Target, a type II toxin-antitoxin HicB family antitoxin from Lactiplantibacillus: MKHDLAIYPAIFEPTDGLIMVSFPDVPAVHTFGDNDVEATLMATDALALALYGESRPKPSAVADVQLKANQYLVMITVDMDEARRKITRPTVRKNVTIPADLEILARKQGLNFSEVLTKALRTQLHA

Starting nanobody: EVQLVESGGGVVQPGGSLRLSCVASRIFSRYQMMAWYRQTPGNQRDWLATIISPDLTAYADSVKGRFTVSRDNAKNTVYLQMNSLRPEDTALYYCRDFGSIYWGQGTLVTVSS

This is the structural model for those sequences.
């Protein structure tokens, strides 16, 4: 099975208890994590969104990436087929009736009705 | 659906300042990595600045030292303070939330005598 993979070098830099992440080839993307694993997960998500619907730049070769003494390189892989599916999942509009006392309380708490309903449905349907 | 609304654009003289605002319709990004871009007709959008937190920002070389990105999480708003404006800064300015794929309509900045 073939996957549309986008693979780019990321520069990781430990700073003040965080790991900062940047991409030589995608300069708009900057993120961080508390450790290597979190920083990698954040980098993967941010890269996917930045590349979605855009012309993809040519990745730099590992040998061409200039690193400072406190930096290290991590190759970040994004499955663009999976990213597109997550981003383009269809939604439908449904009109519902809820008790007025719940509506008032939910509005006071600033709850998003669609998010609450979606979460409840996923839970009840084991999806 | 998430919406982004840019505002604060206008006409200013060279050397002037403007502050752009970007209001999200609701909080929709867990990590709220936000960026500003600008676009002139017939060209791709140019990245200007990214903000992850009040202390974590990045800028394109063309605007470093003149533009400052900031955010107010209580208002779900990101700002772009633009100082020492030049005619070449004339463009349609967009904000982007990297938690989604959506772009706003943009806010027009014109720098002219």
């Amino acid at each position: 099975m073939k996957h549309d993979l986008a693979i780019y070098p990321a520069i990781f830099e430990p700073t003040d208890g965080l790991i900062m992440v940047s991409f030589p080839d995608v300069p708009a993307v900057h993120t961080f994590g508390d450790n290597d694993v979190e920083a990698t997960l954040m980098a993967t998500d941010a890269l996917a969104l930045a590349l979605y619907g855009e012309s993809r730049p040519k990745p730099s070769a590992v040998a061409d990436v200039q690193l400072k003494a406190n930096q290290y390189l991590v190759m970040i892989t994004v499955d663009m087929d999976e990213a597109r599916r997550k981003i383009t999942r269809p939604t439908v509009r449904k009109n519902v009736t809820i008790p007025a006392d719940l509506e008032i309380l939910a509005r006071k708490q600033g709850l998003n009705f669609s998010e609450v309903l979606t979460k409840a449905l996923r839970t009840q349907l084991h999806a | 659906e998430v919406q982004l609304v840019e505002s604060g654009g206008g006409v200013v003289q060279p050397g002037g300042s403007l502050r752009l605002s970007c209001v999200a319709s609701r909080i929709f990004s867990r990590y709220q990595m936000m960026a500003w871009y600008r676009q002139t007709p017939g060209n791709q959008r140019d990245w200007l600045a990214t903000i992850i937190s009040p202390d974590l920002t990045a800028y394109a070389d063309s605007v470093k030292g003149r533009f400052t990105v900031s955010r107010d999480n209580a208002k779900n708003t990101v700002y772009l303070q633009m100082n020492s404006l030049r005619p070449e800064d004339t463009a349609l300015y967009y904000c982007r939330d990297f938690g989604s794929i959506y772009w706003g309509q943009g806010t027009l900045v014109t720098v002219s005598s």

The site spans a target strand (T31, F32), the adjoining loop (P27 to H30) and helices bearing M42, L49 and A50. The binder's CDR2 lies against target H30 and F32, its CDR1 reaches M42, and its CDR3 meets L49, A50, Y52 and I87. Numbering is sequential along each chain, not an antibody scheme.

All structures and binding effects here are computed, and none has been tested experimentally. Each mutant is built on the incumbent, the best design so far, and compared with it.

## Mutant 1

Problem: What do binder mutations T50->N, L56->F and S100->N do?

Solution: They are predicted to impair binding. Binder T50 had hydrogen-bonded to the target's A28 backbone, and L56 had rested on target M20 and F32. No reliable pose emerges to show what replaces these contacts.

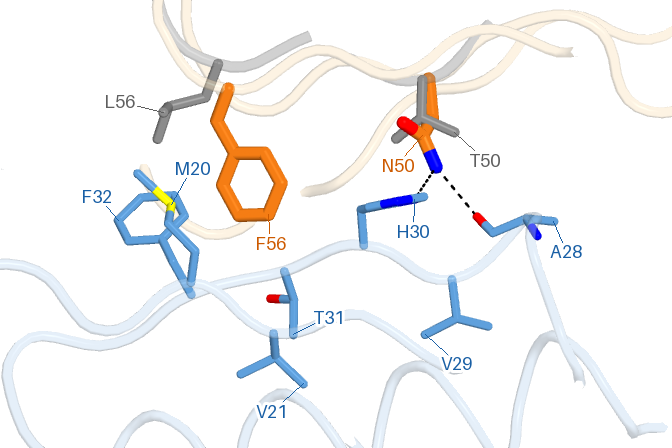
L56->F and T50->N near target M20, A28, H30 and F32, with old side chains gray, new ones orange and target residues blue. These views use one predicted model apiece and draw its polar contacts as dashes; only those that persist from model to model count as bonds in the text.

## Mutant 2

Problem: How do L56->D and F98->I fare?

Solution: This mutant scores far below the incumbent, with an uncertain pose. Placing a charge by target M20 and F32 may be costly, as may shrinking the side chain against target A50.

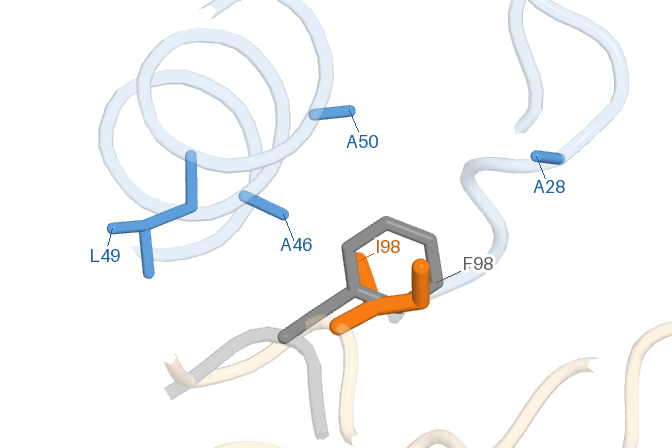
F98->I near target A28, A46, L49 and A50.

## Mutant 3

Problem: What follows from L56->F, A58->V and G99->F?

Solution: They are predicted to improve binding, and all become part of the incumbent. Binder F56 keeps target M20 and trades F32 for H30, V58 stays on H30, and F99 only grazes L49. In CDR1, R30 gains packing on target F32 and a salt bridge to D34, while Y31 gains a hydrogen bond to target E38. The benefit may therefore be partly indirect.

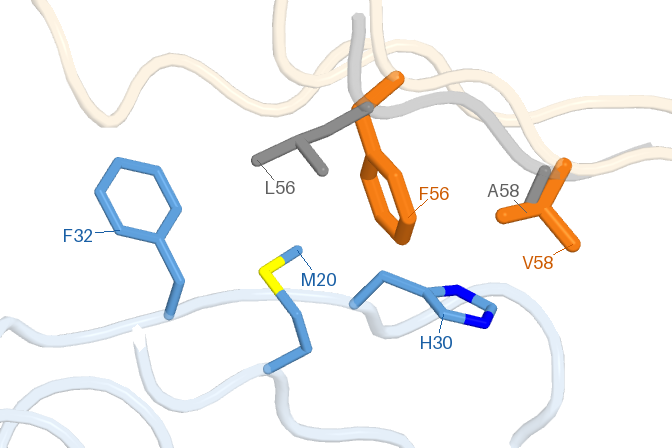
L56->F and A58->V beside target M20, H30 and F32.

## Mutant 4

Problem: Do F56->R, T57->A and F98->M help or hurt?

Solution: They are predicted to impair binding greatly. Binder T57 had no lasting contact, but the two phenylalanines covered target M20, H30, A28 and A50. Arginine may suit the nonpolar M20 poorly, though the pose is too uncertain to tell.

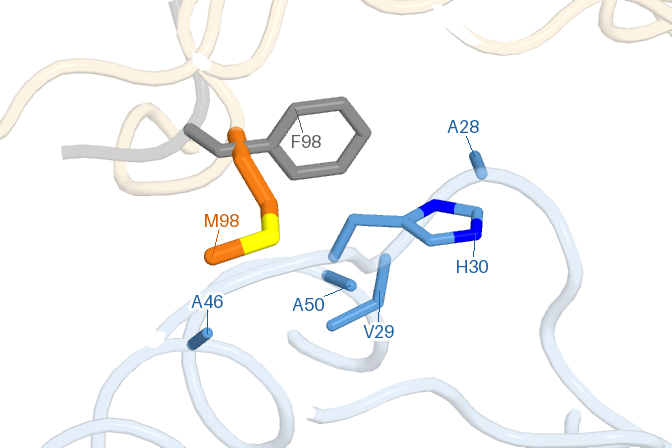
F98->M overlaid on the earlier pose, near target A28, H30 and A50.

## Mutant 5

Problem: What about Y31->L, T50->Q and S100->D?

Solution: The mutant scores far below the incumbent and has no dependable pose. Leucine cannot reproduce binder Y31's hydrogen bond to target E38, and the longer glutamine may misplace the bond to the target's A28 backbone.

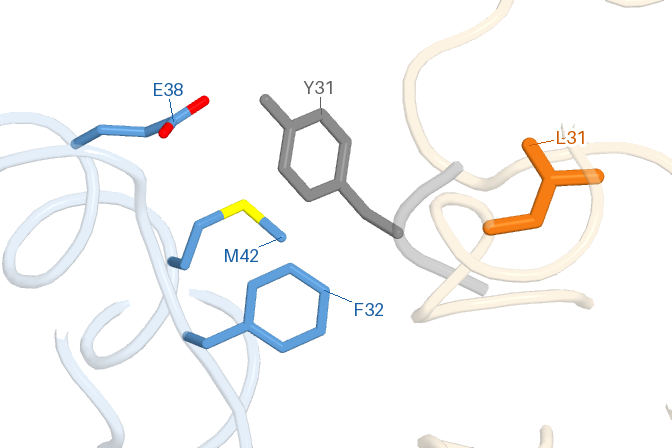
Y31->L near target F32, E38 and M42.

## Mutant 6

Problem: How do I27->D, Y31->P and V58->I compare?

Solution: They score far below the incumbent, leaving the pose unresolved. Binder I27 had no stable contact, and V58 touched target H30. Proline removes the ring that lay on target F32 and M42 and may distort CDR1.

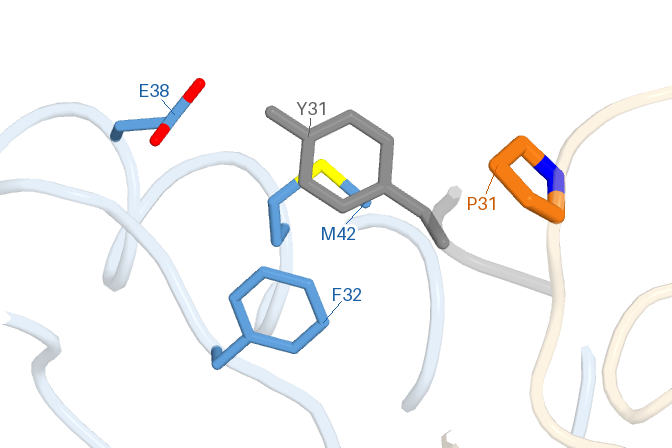
Y31->P overlaid on the earlier pose, near target F32, E38 and M42.

## Mutant 7

Problem: What is the effect of M33->Q with T57->A?

Solution: The pair is predicted to impair binding. Binder residue 33 leaves target V29 and H30 to touch and hydrogen-bond with T31. The pose shifts, and binder F56 loses target H30. Position 57 makes no lasting contact either way, so lost packing is a plausible cause.

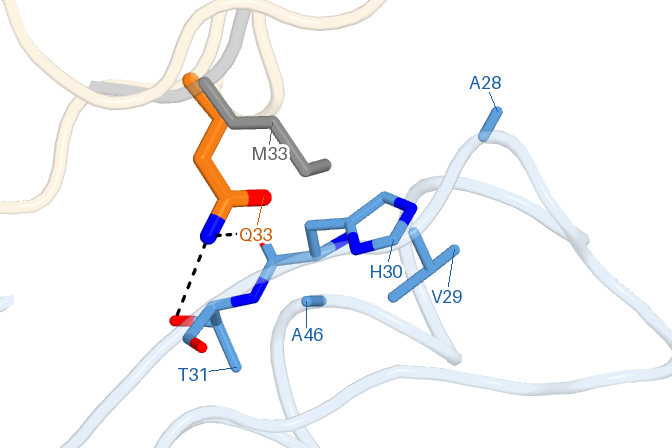
M33->Q beside target V29, H30 and T31.

## Mutant 8

Problem: Where do I52->N and F98->M rank?

Solution: They score far above the incumbent, and both are kept. Binder I52 lay against target H30, T31 and F32, whereas N52 hydrogen-bonds to the H30 backbone, a good partner for a short amide. Binder M98 keeps target A28 but releases A50. Binder S53 and P54 now touch target F32, and Y31 packs against E38. F98->M also appeared in mutant 4, so its own contribution is unclear.

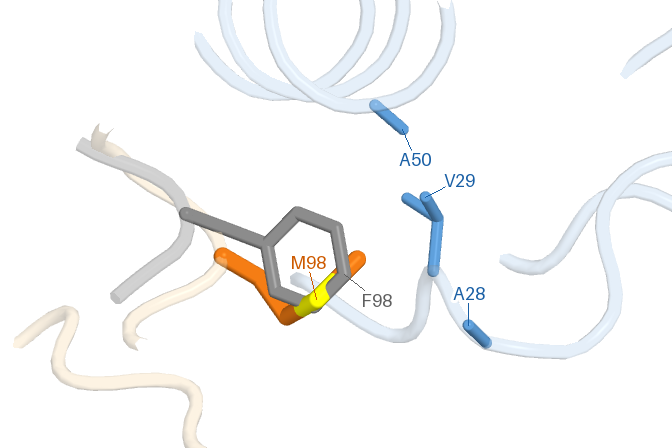
F98->M near target A28, V29 and A50.

## Mutant 9

Problem: What happens with Y31->R and M33->Q?

Solution: They are predicted to impair binding severely. Binder R31 keeps target F32 and M42 but exchanges E38 for a salt bridge to D34. Binder Q33 adds hydrogen bonds to the target backbone at H30 and T31. These new bonds may not repay the cost of stripping water from polar groups.

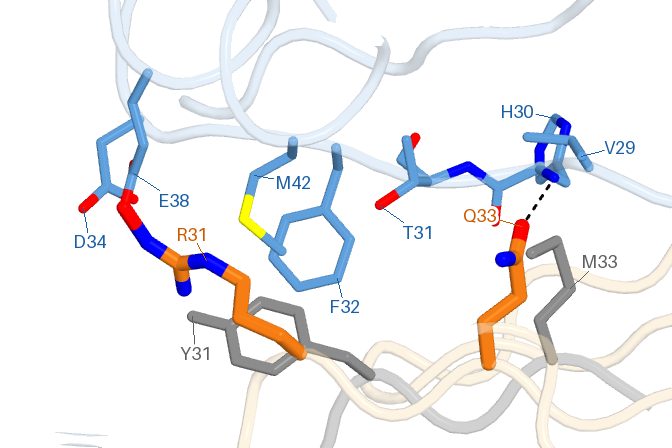
M33->Q and Y31->R among target H30, T31, D34, E38 and M42.

## Mutant 10

Problem: How do Y31->F and S100->E perform?

Solution: They score far below the incumbent, without a trustworthy pose. Phenylalanine lacks the hydroxyl available to bond with target E38. However, the new charge at binder position 100, which only brushed target L49, could also matter.

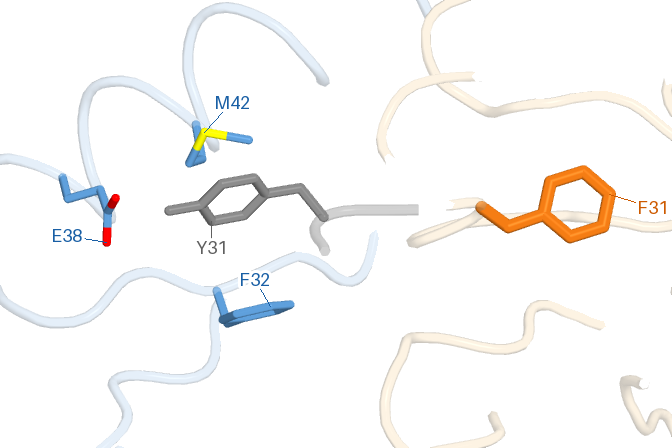
Y31->F overlaid on the earlier pose, near target F32, E38 and M42.

## Mutant 11

Problem: What comes of Y31->L and P54->L?

Solution: The mutations are predicted to impair binding heavily. Binder Y31 had touched target F32, E38 and M42, and P54 had touched L18 and F32, but neither leucine holds a contact. The pose moves and binder R30 loses its salt bridge. New bonds from binder Y37 to the target's P27 and A28 backbone apparently cannot compensate.

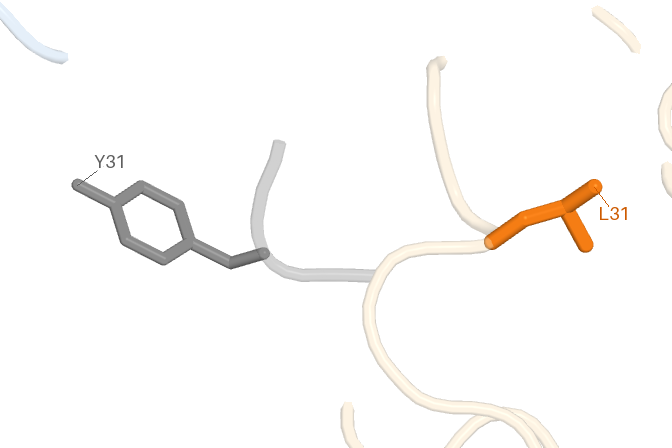
Y31->L with the old binder overlaid on the new pose, and no target residue near enough to draw.

## Mutant 12

Problem: Do M33->L and T50->W change the prediction?

Solution: The mutant scores far below the incumbent, and its placement is uncertain. Branched leucine may fit target V29, H30 and T31 less well than flexible methionine. Tryptophan may crowd the spot where binder T50 bonded to target A28.

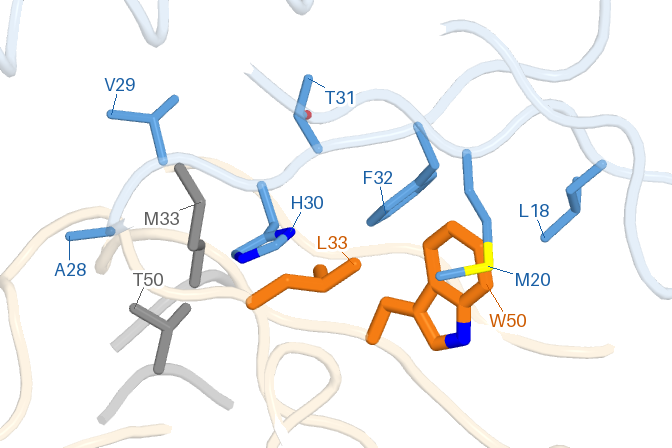
M33->L and T50->W near target A28, V29, H30 and T31.

## Mutant 13

Problem: What do N52->R, R96->D and I101->V do together?

Solution: They are predicted to impair binding sharply. The original residues bonded to the target backbone at H30 and L49 and packed against target Y52 and I87. Both hydrogen bonds are probably lost, but no credible pose confirms this.

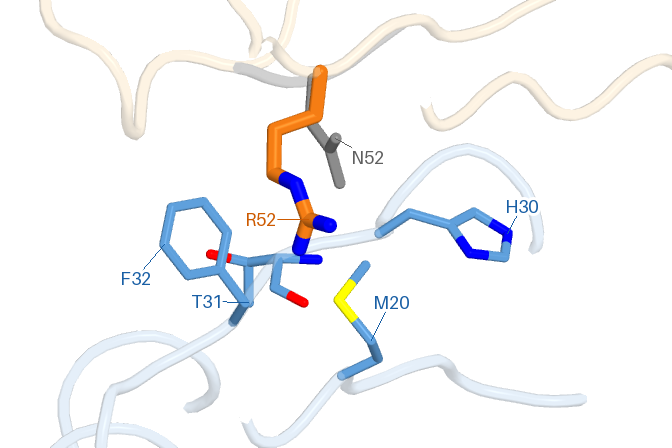
N52->R overlaid on the earlier pose, near target M20, H30 and F32.

## Mutant 14

Problem: How does F56->W fare with R96->V?

Solution: The pair scores far below the incumbent. Binder W56 adds target T15, L18 and F32 to its contacts, but V96 loses the bond to the target's L49 backbone, and binder S53 and M98 also lose contacts. Losing arginine's long-reaching donor may outweigh the extra packing.

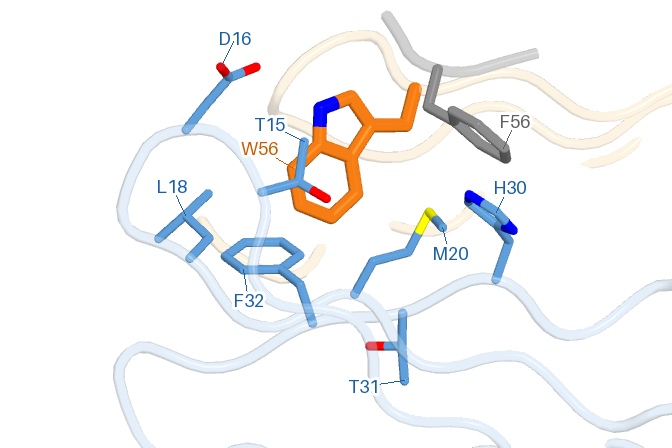
F56->W among target T15, L18, M20, H30 and F32.

## Mutant 15

Problem: What results from F99->Y and I101->V?

Solution: They are predicted to impair binding. Binder F99 by now lies on target M42, D45, A46 and L49, and tyrosine keeps these while hydrogen-bonding to T31. Binder V101 still touches target Y52 and I87. The contacts do not explain the decline.

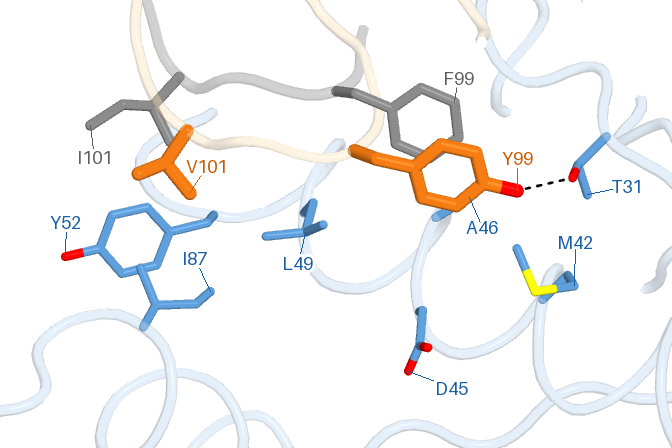
F99->Y and I101->V near target T31, M42, L49, Y52 and I87.

## Mutant 16

Problem: How do Y31->W and S100->Y rank?

Solution: They score below the incumbent. Binder W31 preserves the packing and adds target G33, but loses the hydrogen bond to E38, which may matter more. Binder Y100 merely skims target L49, while M98 gains target A50 and F99 loses D45.

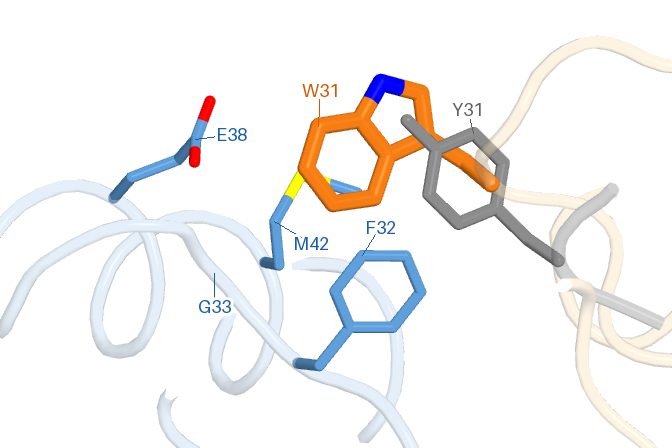
Y31->W beside target F32, G33, E38 and M42.

## Mutant 17

Problem: What do F56->W and F99->W bring?

Solution: They are predicted to improve binding, and both are carried forward. Binder W56 keeps target M20 and exchanges H30 for T15 and L18, while W99 stays on target M42, D45, A46 and L49. Binder S53 loses target F32. The larger rings probably bury more surface. That W56 works here also points toward R96->V as the liability in mutant 14.

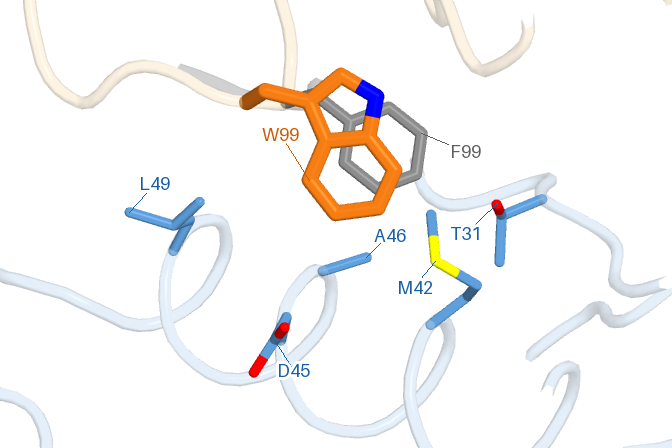
F99->W against target M42, D45, A46 and L49.

## Mutant 18

Problem: What is predicted for R30->N, Y31->N and S100->Y?

Solution: The mutant scores far below the incumbent. Binder N30 loses target F32 and the D34 salt bridge, and N31 retains only F32, suggesting that asparagine is too short at these positions. Binder Y100 hardly touches target L49, and W99 loses it.

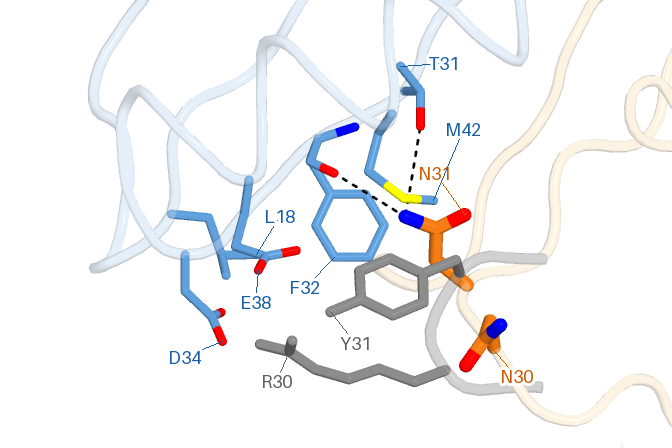
Y31->N and R30->N near target F32, D34, E38 and M42.

## What the target wants

Mutant 17 is the overall best and scores far above the start, with a confidently modeled interface. It carries I52->N, L56->W, A58->V, F98->M and G99->W.

Final sequence: EVQLVESGGGVVQPGGSLRLSCVASRIFSRYQMMAWYRQTPGNQRDWLATINSPDWTVYADSVKGRFTVSRDNAKNTVYLQMNSLRPEDTALYYCRDMWSIYWGQGTLVTVSS

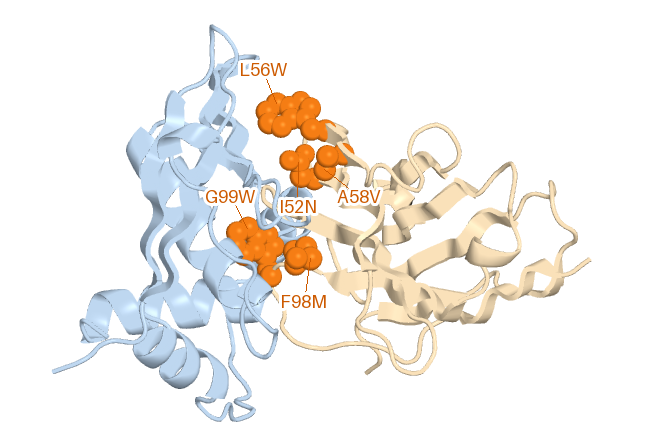
The final complex, with the target pale blue, the binder pale orange and side chains that differ from the start as orange spheres.

Because mutations always came in groups, individual preferences are inferences. The predictions favor large aromatics at binder positions 56 and 99, covering target L18 and M20 and the helix from M42 to L49. They favor nonpolar packing from binder M33, W47, P54, V58, M98 and I101, and precisely placed donors at T50, N52 and R96 for the target backbone at A28, H30 and L49. In CDR1 they favor arginine at 30 for target D34, and tyrosine at 31, which combines packing with a hydrogen bond to target E38.

The predictions argue against replacing binder Y31, T50 or R96, putting a charge at 56, or putting glutamine at 33. No mutant altering binder S100 came out ahead, and extra polar bonds alone did not ensure better predicted binding.